The target was a LuxR family transcriptional regulator from Kibdelosporangium aridum, possibly a single domain of it, and the starting design was a 70-residue helical minibinder.

Target sequence: MELAALEDDTFLVRLVPARAHQPADRAAVLPDRTRPGTDGSMSKLWALWVHGLGRWTTGDRQQADWLTREALRTGRPLNDHWGTAHCLEILAWIAAAERNAERAARLLGAAARLWRSTGTSPSELRHLAPAHTLCQQRTRQALGDHTFTVLFGEGTTLTSEQAIAYALSHET

Starting design: MTRVEKVAKEHLDEFRAFSKKVRKKYPGKKTADKILRKKHRDLVYKLFDEFLDVSASDVAEEILKRLEKE

Predicted complex (target, then binder):
């Protein structure tokens, strides 16, 4: 995986350090202050997601969370199950890393339903597979198999809109 | 033009050129949107393949900056 090929810590360090307030200020201004057309929203969704993945990879969980939520909001009107599943994955990884295993399990279940609707699995996508596998393993270890299965199952029952609403609700 | 700026511009230019053709050929919004969602998937994973010289995250940030101006 090209992001996993960042075994060079130097590249990862280059992604993380020295971000001035100005880049964060521009990111905070961009996401939803203007409503772009359909093509602009497609481009914005994926740029936010790629940027969020980069921040996740370099350990900036707060920025990864903010960017991914903005990607999810941007994609919401597009009814893009594939894009939504990508966003739910990163949010699940963040939840697991922050020891919110119940939320992680539900998000993984919601994402799994969407992945199934697209005929794809995160295990088949090299940019997602390692983090997805680790997230699932750690979440299962934290909850135990029974509780994991129950909460994952709850996630699989959510419609796409319910999954998005659940994913965005923890900000309050 | 920096390498990040060049890659970001090429990404957006490729999508916009493709979208123009698709929306002309398929005036029904549903069909065109499905094709364009797949094109974006392909472009995102192409960007990851090319990031060895630049950070995909830095390119994404530049893409967002360019979208704001338009």
């Amino acid at each position: 995986m090209e992001l996993a090929a960042l075994e060079d810590d130097t590249f990862l360090v280059r992604l993380v350090p020295a971000r001035a307030h100005q880049p964060a200020d521009r990111a905070a201004v961009l996401p939803d202050r203007t409503r772009p057309g359909t093509d602009g929203s497609m481009s914005k969704l994926w740029a936010l997601w790629v940027h969020g993945l980069g921040r996740w990879t370099t350990g900036d969980r707060q920025q990864a969370d903010w960017l991914t939520r903005e990607a999810l909001r941007t994609g919401r009107p597009l009814n893009d199950h594939w894009g939504t599943a990508h966003c739910l994955e990163i949010l699940a990884w963040i939840a697991a890393a922050e020891r919110n295993a119940e939320r992680a399990a539900r998000l993984l279940g919601a994402a799994a339903r969407l992945w199934r609707s697209t005929g794809t699995s995160p295990s088949e996508l090299r940019h997602l597979a390692p983090a997805h596998t680790l997230c699932q393993q750690r979440t299962r270890q934290a909850l135990g198999d029974h509780t994991f299965t129950v909460l994952f199952g709850e996630g699989t029952t959510l419609t796409s809109e319910q999954a998005i609403a659940y994913a965005l609700s923890h900000e309050t | 033009m920096t390498r990040v700026e060049k890659v970001a511009k090429e990404h957006l230019d490729e999508f916009r050129a493709f979208s123009k053709k698709v929306r002309k050929k398929y005036p029904g919004k549903k069909t065109a949107d499905k094709i364009l969602r797949k094109k974006h998937r392909d472009l995102v994973y192409k960007l990851f393949d090319e990031f060895l010289d630049v950070s995909a995250s830095d390119v994404a940030e530049e893409i967002l900056k360019r979208l704001e101006k338009e």

All structures and outcomes here were computed, so the effects on binding, however believable, remain unmeasured predictions.

The binder sat mainly along the target's helical surface from Thr38 to Leu53. Its first helix met target Asp39 through Phe15, Ser19 and Arg23. Its second helix ran past target Met42, Trp46, Trp49 and Trp82, with binder Tyr45 hydrogen-bonded to target His86 and binder Asp49 salt-bridged to target Arg126. Its third helix laid Ser57, Ala60, Glu61, Ile63, Leu64 and Leu67 along the target's Ser43 to His51 stretch.

Each step edited binder residues in the running best and was compared with it.

## Step 1: positions 49 and 64

With p.Asp49Tyr and p.Leu64Val, the modelled interaction got weaker. Tyrosine, being uncharged, gave up the salt bridge to target Arg126 and lay against target Phe11 instead. The shorter valine kept target Ala47 and Leu48 but no longer reached Lys44. The binder also shifted, losing hydrogen bonds to target His86 and His51. Either edit could have been responsible, and neither was kept.

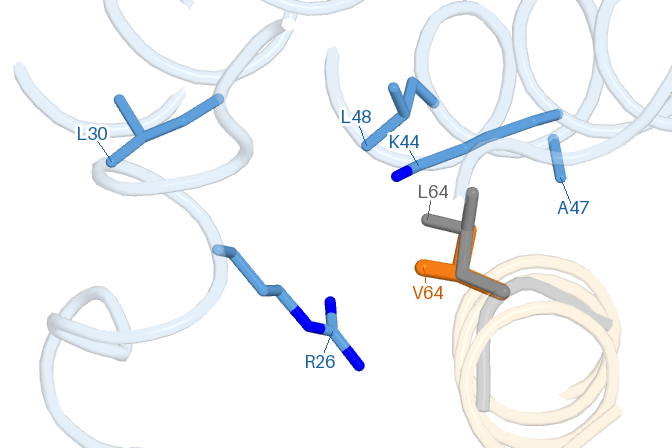
The p.Leu64Val edit, with the old side chain gray, the new one orange, and target residues including Lys44, Ala47 and Leu48 blue. Dashes in these pictures mark polar contacts in a single prediction; the text follows the consensus of the predictions, so the two can differ.

## Step 2: position 65

The edit p.Lys65Arg strengthened the modelled interaction and entered the running best. Neither lysine nor arginine held a steady target contact from this third-helix position. As the binder moved, its Phe15 gained packing on target Met42, while its His40 and Ser57 each lost a hydrogen bond involving backbone. These contacts did not clearly explain the gain.

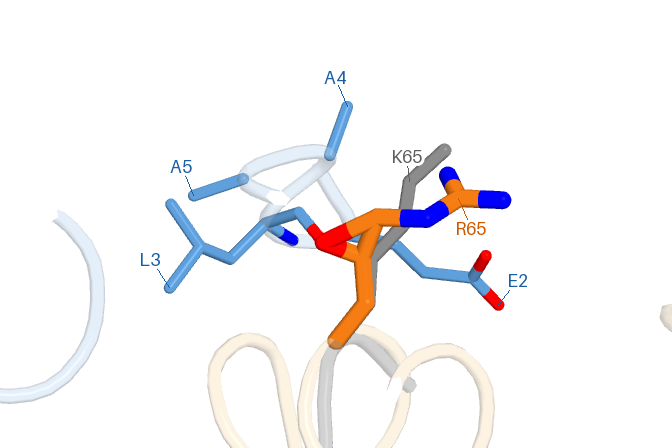
The p.Lys65Arg edit near target Glu2, Leu3, Ala4 and Ala5, with the old binder laid onto the new pose.

## Step 3: positions 60 and 64

Together, p.Ala60Glu and p.Leu64Glu made the modelled interaction far weaker, and both were dropped. The variant had no reliable placement, so its contacts could not be read. Alanine had nestled against target Ala47, Val50 and His51, and leucine against Lys44, Ala47 and Leu48. Putting a pair of charges on this largely nonpolar patch may have been too costly.

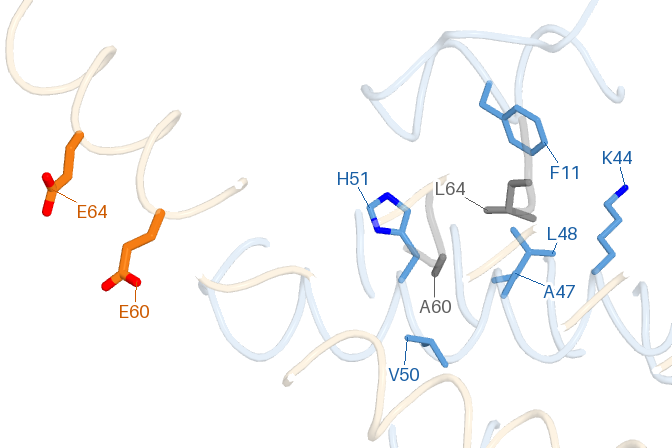
The p.Ala60Glu and p.Leu64Glu variant laid onto the earlier pose, with target Lys44, Ala47, Leu48, Val50 and His51.

## Step 4: positions 64 and 65

After p.Leu64Asn and p.Arg65Ile, the modelled interaction was much weaker, leaving the running best as it was. Asparagine still touched target Ala47 and Leu48 but lost Lys44. Isoleucine, like arginine, found no lasting partner, and binder Ser57 moved its hydrogen bond from the side chain of target His51 to its backbone. Both reduced packing and removal of the recently gained arginine could have contributed.

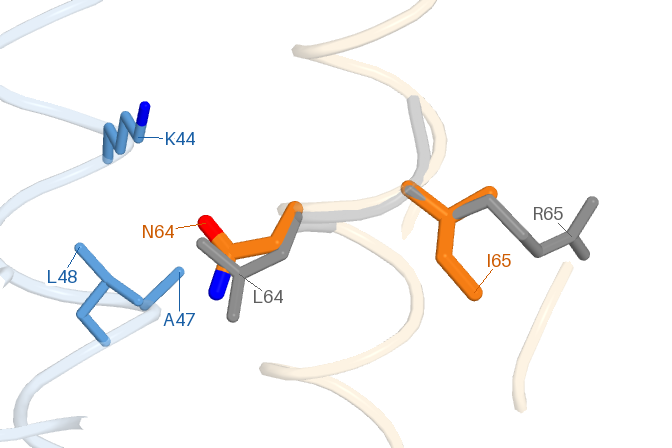
The p.Leu64Asn and p.Arg65Ile edits with target Lys44, Ala47 and Leu48, the old binder laid onto the new pose.

## Step 5: position 60

On its own, p.Ala60Met weakened the modelled interaction sharply and was discarded. Methionine retained target Ala47 and Val50 but lost His51, and in the shifted pose binder Phe48 left target Leu53. The helices probably approached too closely here to accommodate much more than alanine's methyl group.

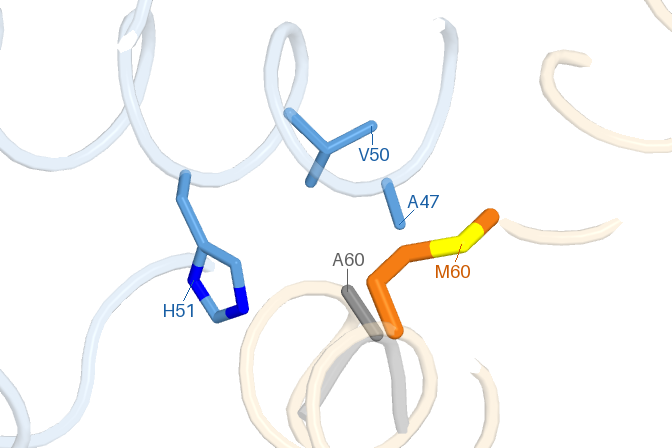
The p.Ala60Met edit with target Ala47, Val50 and His51, the old binder laid onto the new pose.

## Step 6: positions 60 and 61

Combining p.Ala60Val with p.Glu61Asn gave a far weaker modelled interaction, and neither was retained. No dependable pose emerged. Binder Glu61 had touched target Leu6 and hydrogen-bonded to His51, which the shorter asparagine might not reach. Branched valine may also have crowded the space beside target Ala47 and Val50, but the effects could not be separated.

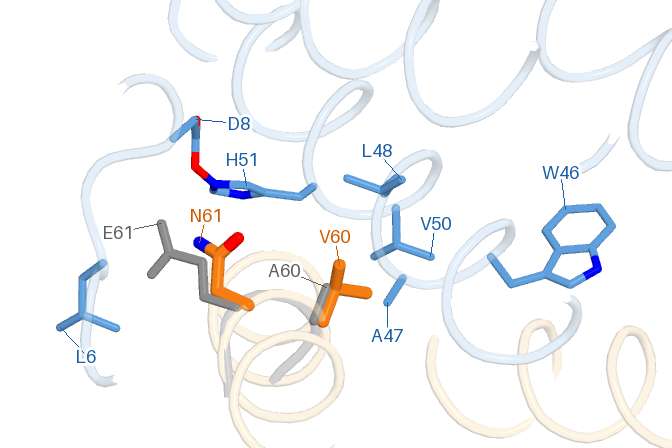
The p.Ala60Val and p.Glu61Asn variant laid onto the earlier pose, with target Leu6, Ala47, Val50 and His51.

## Step 7: positions 40 and 48

The pair p.His40Met and p.Phe48Leu, both in the second helix, made the modelled interaction stronger and was carried forward. Methionine kept histidine's packing on target Met42, Ser43 and Trp46, without the hydrogen bond to Ser43. Leucine kept target Trp49, Val50 and His127 while releasing Leu53. Flexible, nonpolar side chains may have fitted this tryptophan-rich surface better than rigid rings, though neither edit was tested alone.

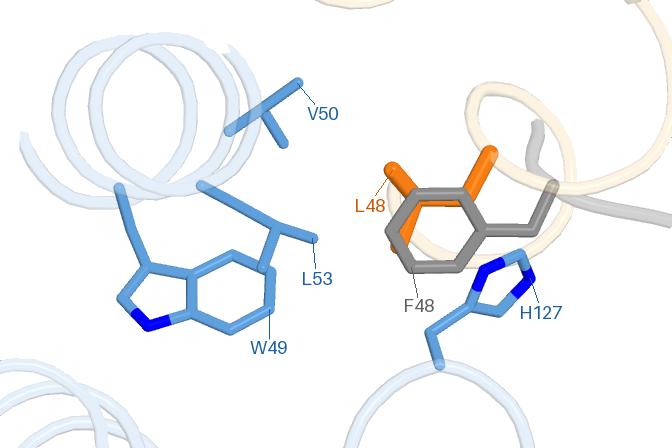
The p.Phe48Leu edit with target Trp49, Val50, Leu53 and His127.

## Step 8: positions 41 and 64

With p.Arg41Leu and p.Leu64Ile, the modelled interaction stayed about the same, so the running best stood. Leucine added target Trp46 to arginine's contact with Trp82, and isoleucine traded target Lys44 for His51. Elsewhere, binder Val44 gained target Trp49 and binder Ser57 engaged His51 more closely, while binder Met40 lost target Met42. The gains and losses may have offset each other.

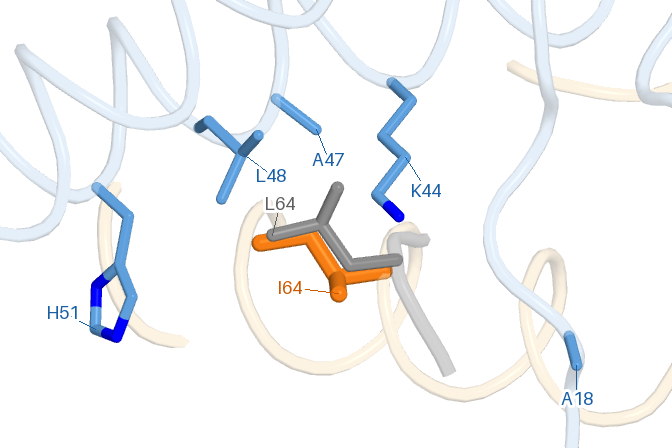
The p.Leu64Ile edit with target Lys44, Ala47, Leu48 and His51.

## Step 9: positions 37 and 64

The edits p.Arg37Ile and p.Leu64His weakened the modelled interaction and were set aside. Isoleucine preserved packing on target Met42 and Asp80 but could not replace arginine's hydrogen bond to the Leu78 backbone. Histidine touched target Lys44 and Leu48 but missed Ala47. Contacts with target Trp49, His51 and Leu125 also loosened, suggesting a disturbance spread across both helices.

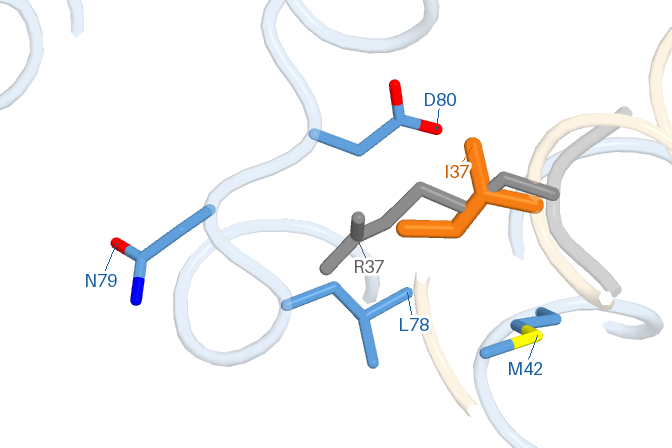
The p.Arg37Ile edit with target Met42, Leu78, Asn79 and Asp80.

## Step 10: positions 63 and 64

When p.Ile63Val accompanied p.Leu64His, the modelled interaction became far weaker, and the pair was rejected. Neither new residue kept a steady hold on the target, whereas both predecessors had covered target Ala47. Binder Ser57 and Ala60 also lost contacts with target His51. Shortening one side chain while making its neighbor more polar apparently loosened the third helix.

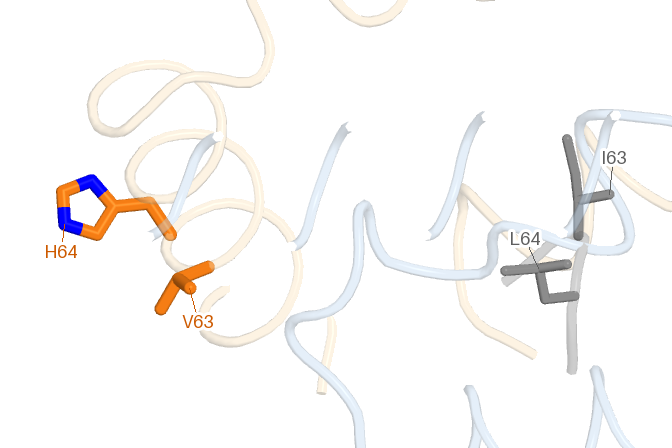
The p.Ile63Val and p.Leu64His edits, the old binder laid onto the new pose, with no target residue near enough to draw.

## Step 11: position 60

The single edit p.Ala60Leu left the modelled interaction much weaker and was not kept. Like methionine, leucine touched target Ala47 and Val50 but lost His51. Binder Ile63 came off target Ala47, binder Leu48 left Trp49, and binder Ser57 lost a hydrogen bond to His51. This supported the inference that extra bulk, even when nonpolar, wedged the surfaces apart.

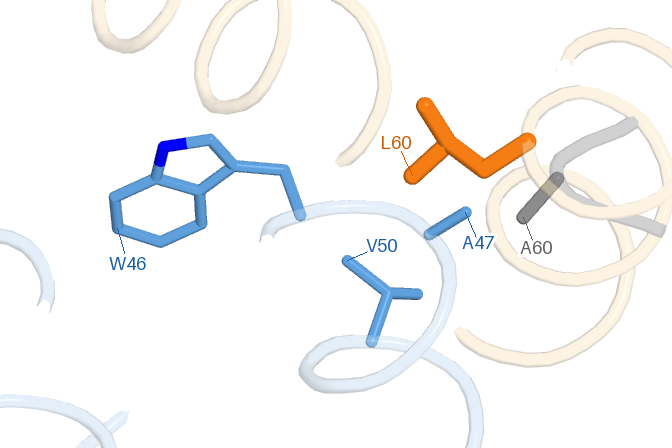
The p.Ala60Leu edit with target Trp46, Ala47 and Val50, the old binder laid onto the new pose.

## Step 12: position 41

After p.Arg41Gln, the modelled interaction was essentially unchanged, and arginine stayed in the running best. Glutamine rested on target Trp82 just as arginine had. The contact therefore seemed to need no positive charge, only a side chain able to lie against the ring.

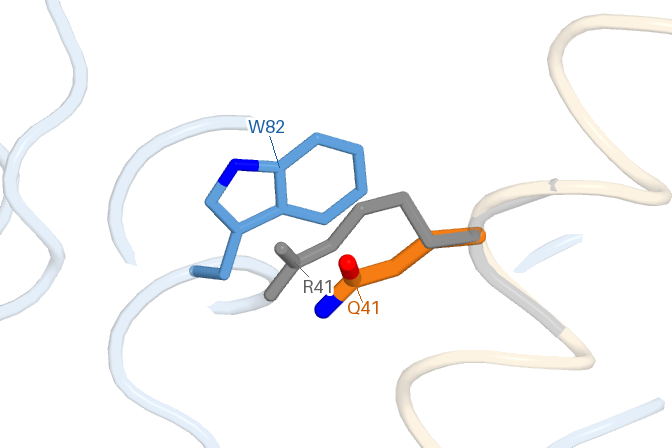
The p.Arg41Gln edit with target Trp82.

## Step 13: positions 41 and 53

Introducing p.Arg41Lys and p.Asp53Val produced a stronger modelled interaction and a new running best. Lysine maintained the contact with target Trp82. In the third helix, valine packed against target Leu53, where aspartate had had no steady partner. Binder Ser57 gained a hydrogen bond to the His51 backbone, although contacts with target Val50, Leu78 and Leu125 were lost. The new nonpolar pairing was a plausible contributor, but the valine was never tested separately.

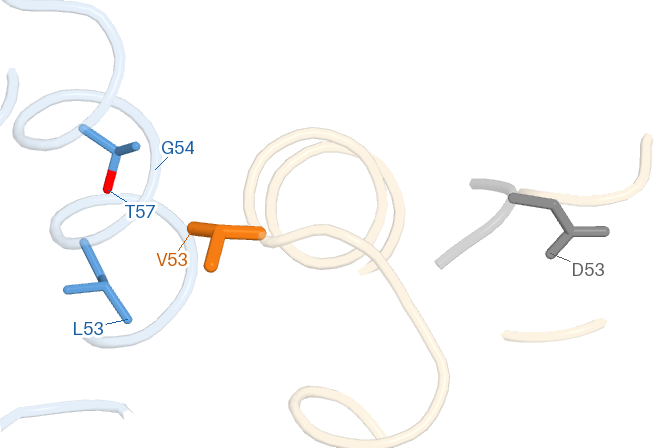
The p.Asp53Val edit with target Leu53, Gly54 and Thr57, the old binder laid onto the new pose.

## Step 14: position 48

With p.Leu48Lys, the modelled interaction weakened greatly, so leucine remained. Lysine kept target His127 and reached Val50 and Leu53, but left Trp49. Binder Val53 lost target Leu53, and hydrogen bonds between binder Ser57 and target His51 broke. Phenylalanine and leucine had both been accommodated here, suggesting that burying a charge among nonpolar neighbors was the problem.

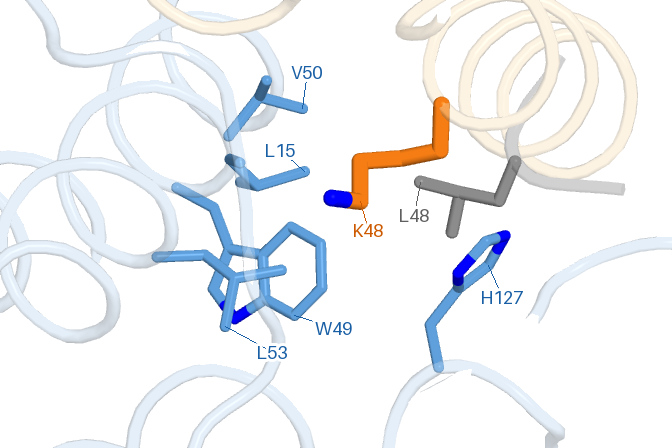
The p.Leu48Lys edit with target Trp49, Val50, Leu53 and His127.

## Step 15: position 41

The edit p.Lys41Leu made little difference to the modelled interaction and was not adopted. Leucine again touched target Trp46 as well as Trp82. Binder Arg37 regained its hydrogen bond to the target's Leu78 backbone but let go of Met42. Position 41 appeared permissive, with extra nonpolar contact bringing no net benefit.

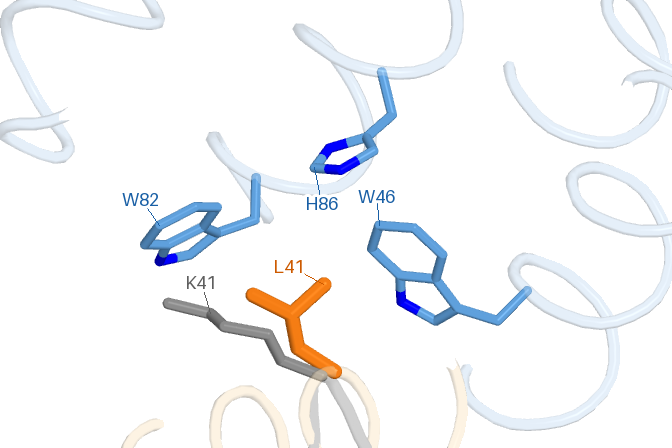
The p.Lys41Leu edit with target Trp46, Trp82 and His86, the old binder laid onto the new pose.

## Step 16: positions 29 and 64

Following p.Lys29His and p.Leu64Glu, the modelled interaction held roughly level, and neither edit was carried forward. Histidine lost lysine's hydrogen bond to target Thr38. Glutamate left target Lys44, kept Ala47 and Leu48, and hydrogen-bonded to His51, perhaps compensating for the bonds binder Ser57 lost there. Position 64 could thus accept a charge in this setting, which pointed toward position 60 as the larger problem in step 3.

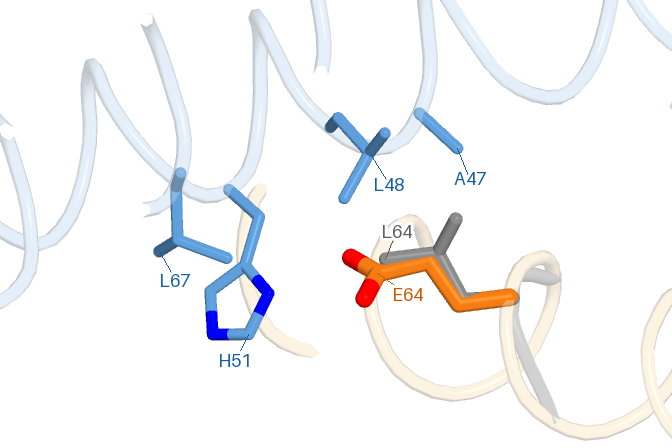
The p.Leu64Glu edit with target residues including Ala47, Leu48 and His51, the old binder laid onto the new pose.

## Step 17: positions 15 and 23

In the first helix, p.Phe15Tyr and p.Arg23Ile left the modelled interaction about as strong as before, and the running best was unchanged. Tyrosine kept target Met42 but lost Asp39, which isoleucine only grazed in place of arginine's salt bridge. Binder Lys29 released target Thr38, and binder Asp33 and Leu36 left Met42. That so much could go at little cost suggested this end of the interface contributed modestly.

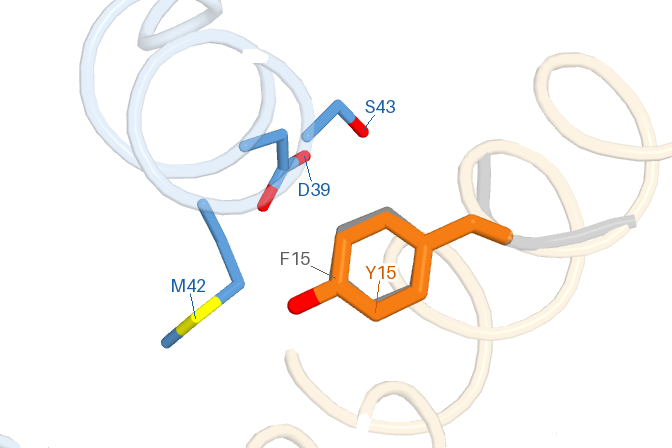
The p.Phe15Tyr edit with target Asp39, Met42 and Ser43, the old binder laid onto the new pose.

## The overall best design

The best design came from step 13 and carried p.His40Met, p.Arg41Lys, p.Phe48Leu, p.Asp53Val and p.Lys65Arg. Its modelled interaction was far stronger than the starting design's, and its interface was predicted with confidence.

Final design: MTRVEKVAKEHLDEFRAFSKKVRKKYPGKKTADKILRKKMKDLVYKLLDEFLVVSASDVAEEILRRLEKE

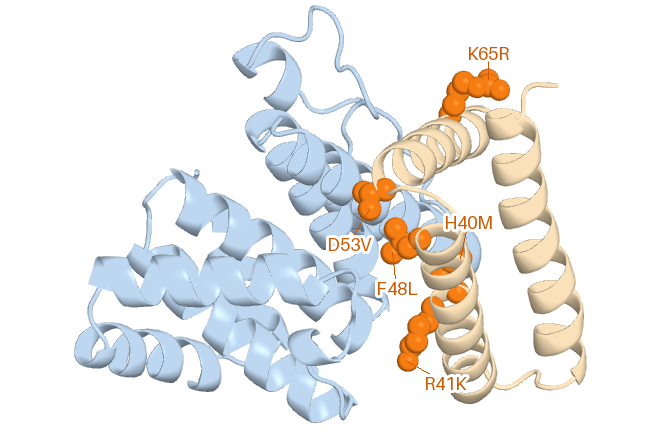
The whole final complex, with the target pale blue, the binder pale orange, and side chains that differ from the start as orange spheres.

## What the target wanted

The predictions favored close, mostly nonpolar packing along the target helix bearing Trp46 through Leu53. The clearest preferences were for tiny alanine at binder position 60, against target Ala47, Val50 and His51, and a nonpolar residue such as leucine at 48, against target Trp49 and His127. Methionine at 40 and valine at 53 belonged to the best design, though each arrived with another edit. Arginine at 65 helped without an evident contact.

Binder Ile63 and Leu64 covered target Ala47. No variant that replaced Leu64 improved the modelled interaction, although isoleucine and glutamate were tolerated in combination. The best model also kept polar links from binder Ser57 to target His51, Tyr45 to His86, and Asp49 to Arg126, whose individual worth was not established. Position 41 accepted varied side chains, and the contacts around target Thr38 and Asp39 appeared more dispensable.

Above all, the predictions argued against anything larger than alanine at 60, a buried charge at 48, and changes that lifted positions 63 and 64 off the target together.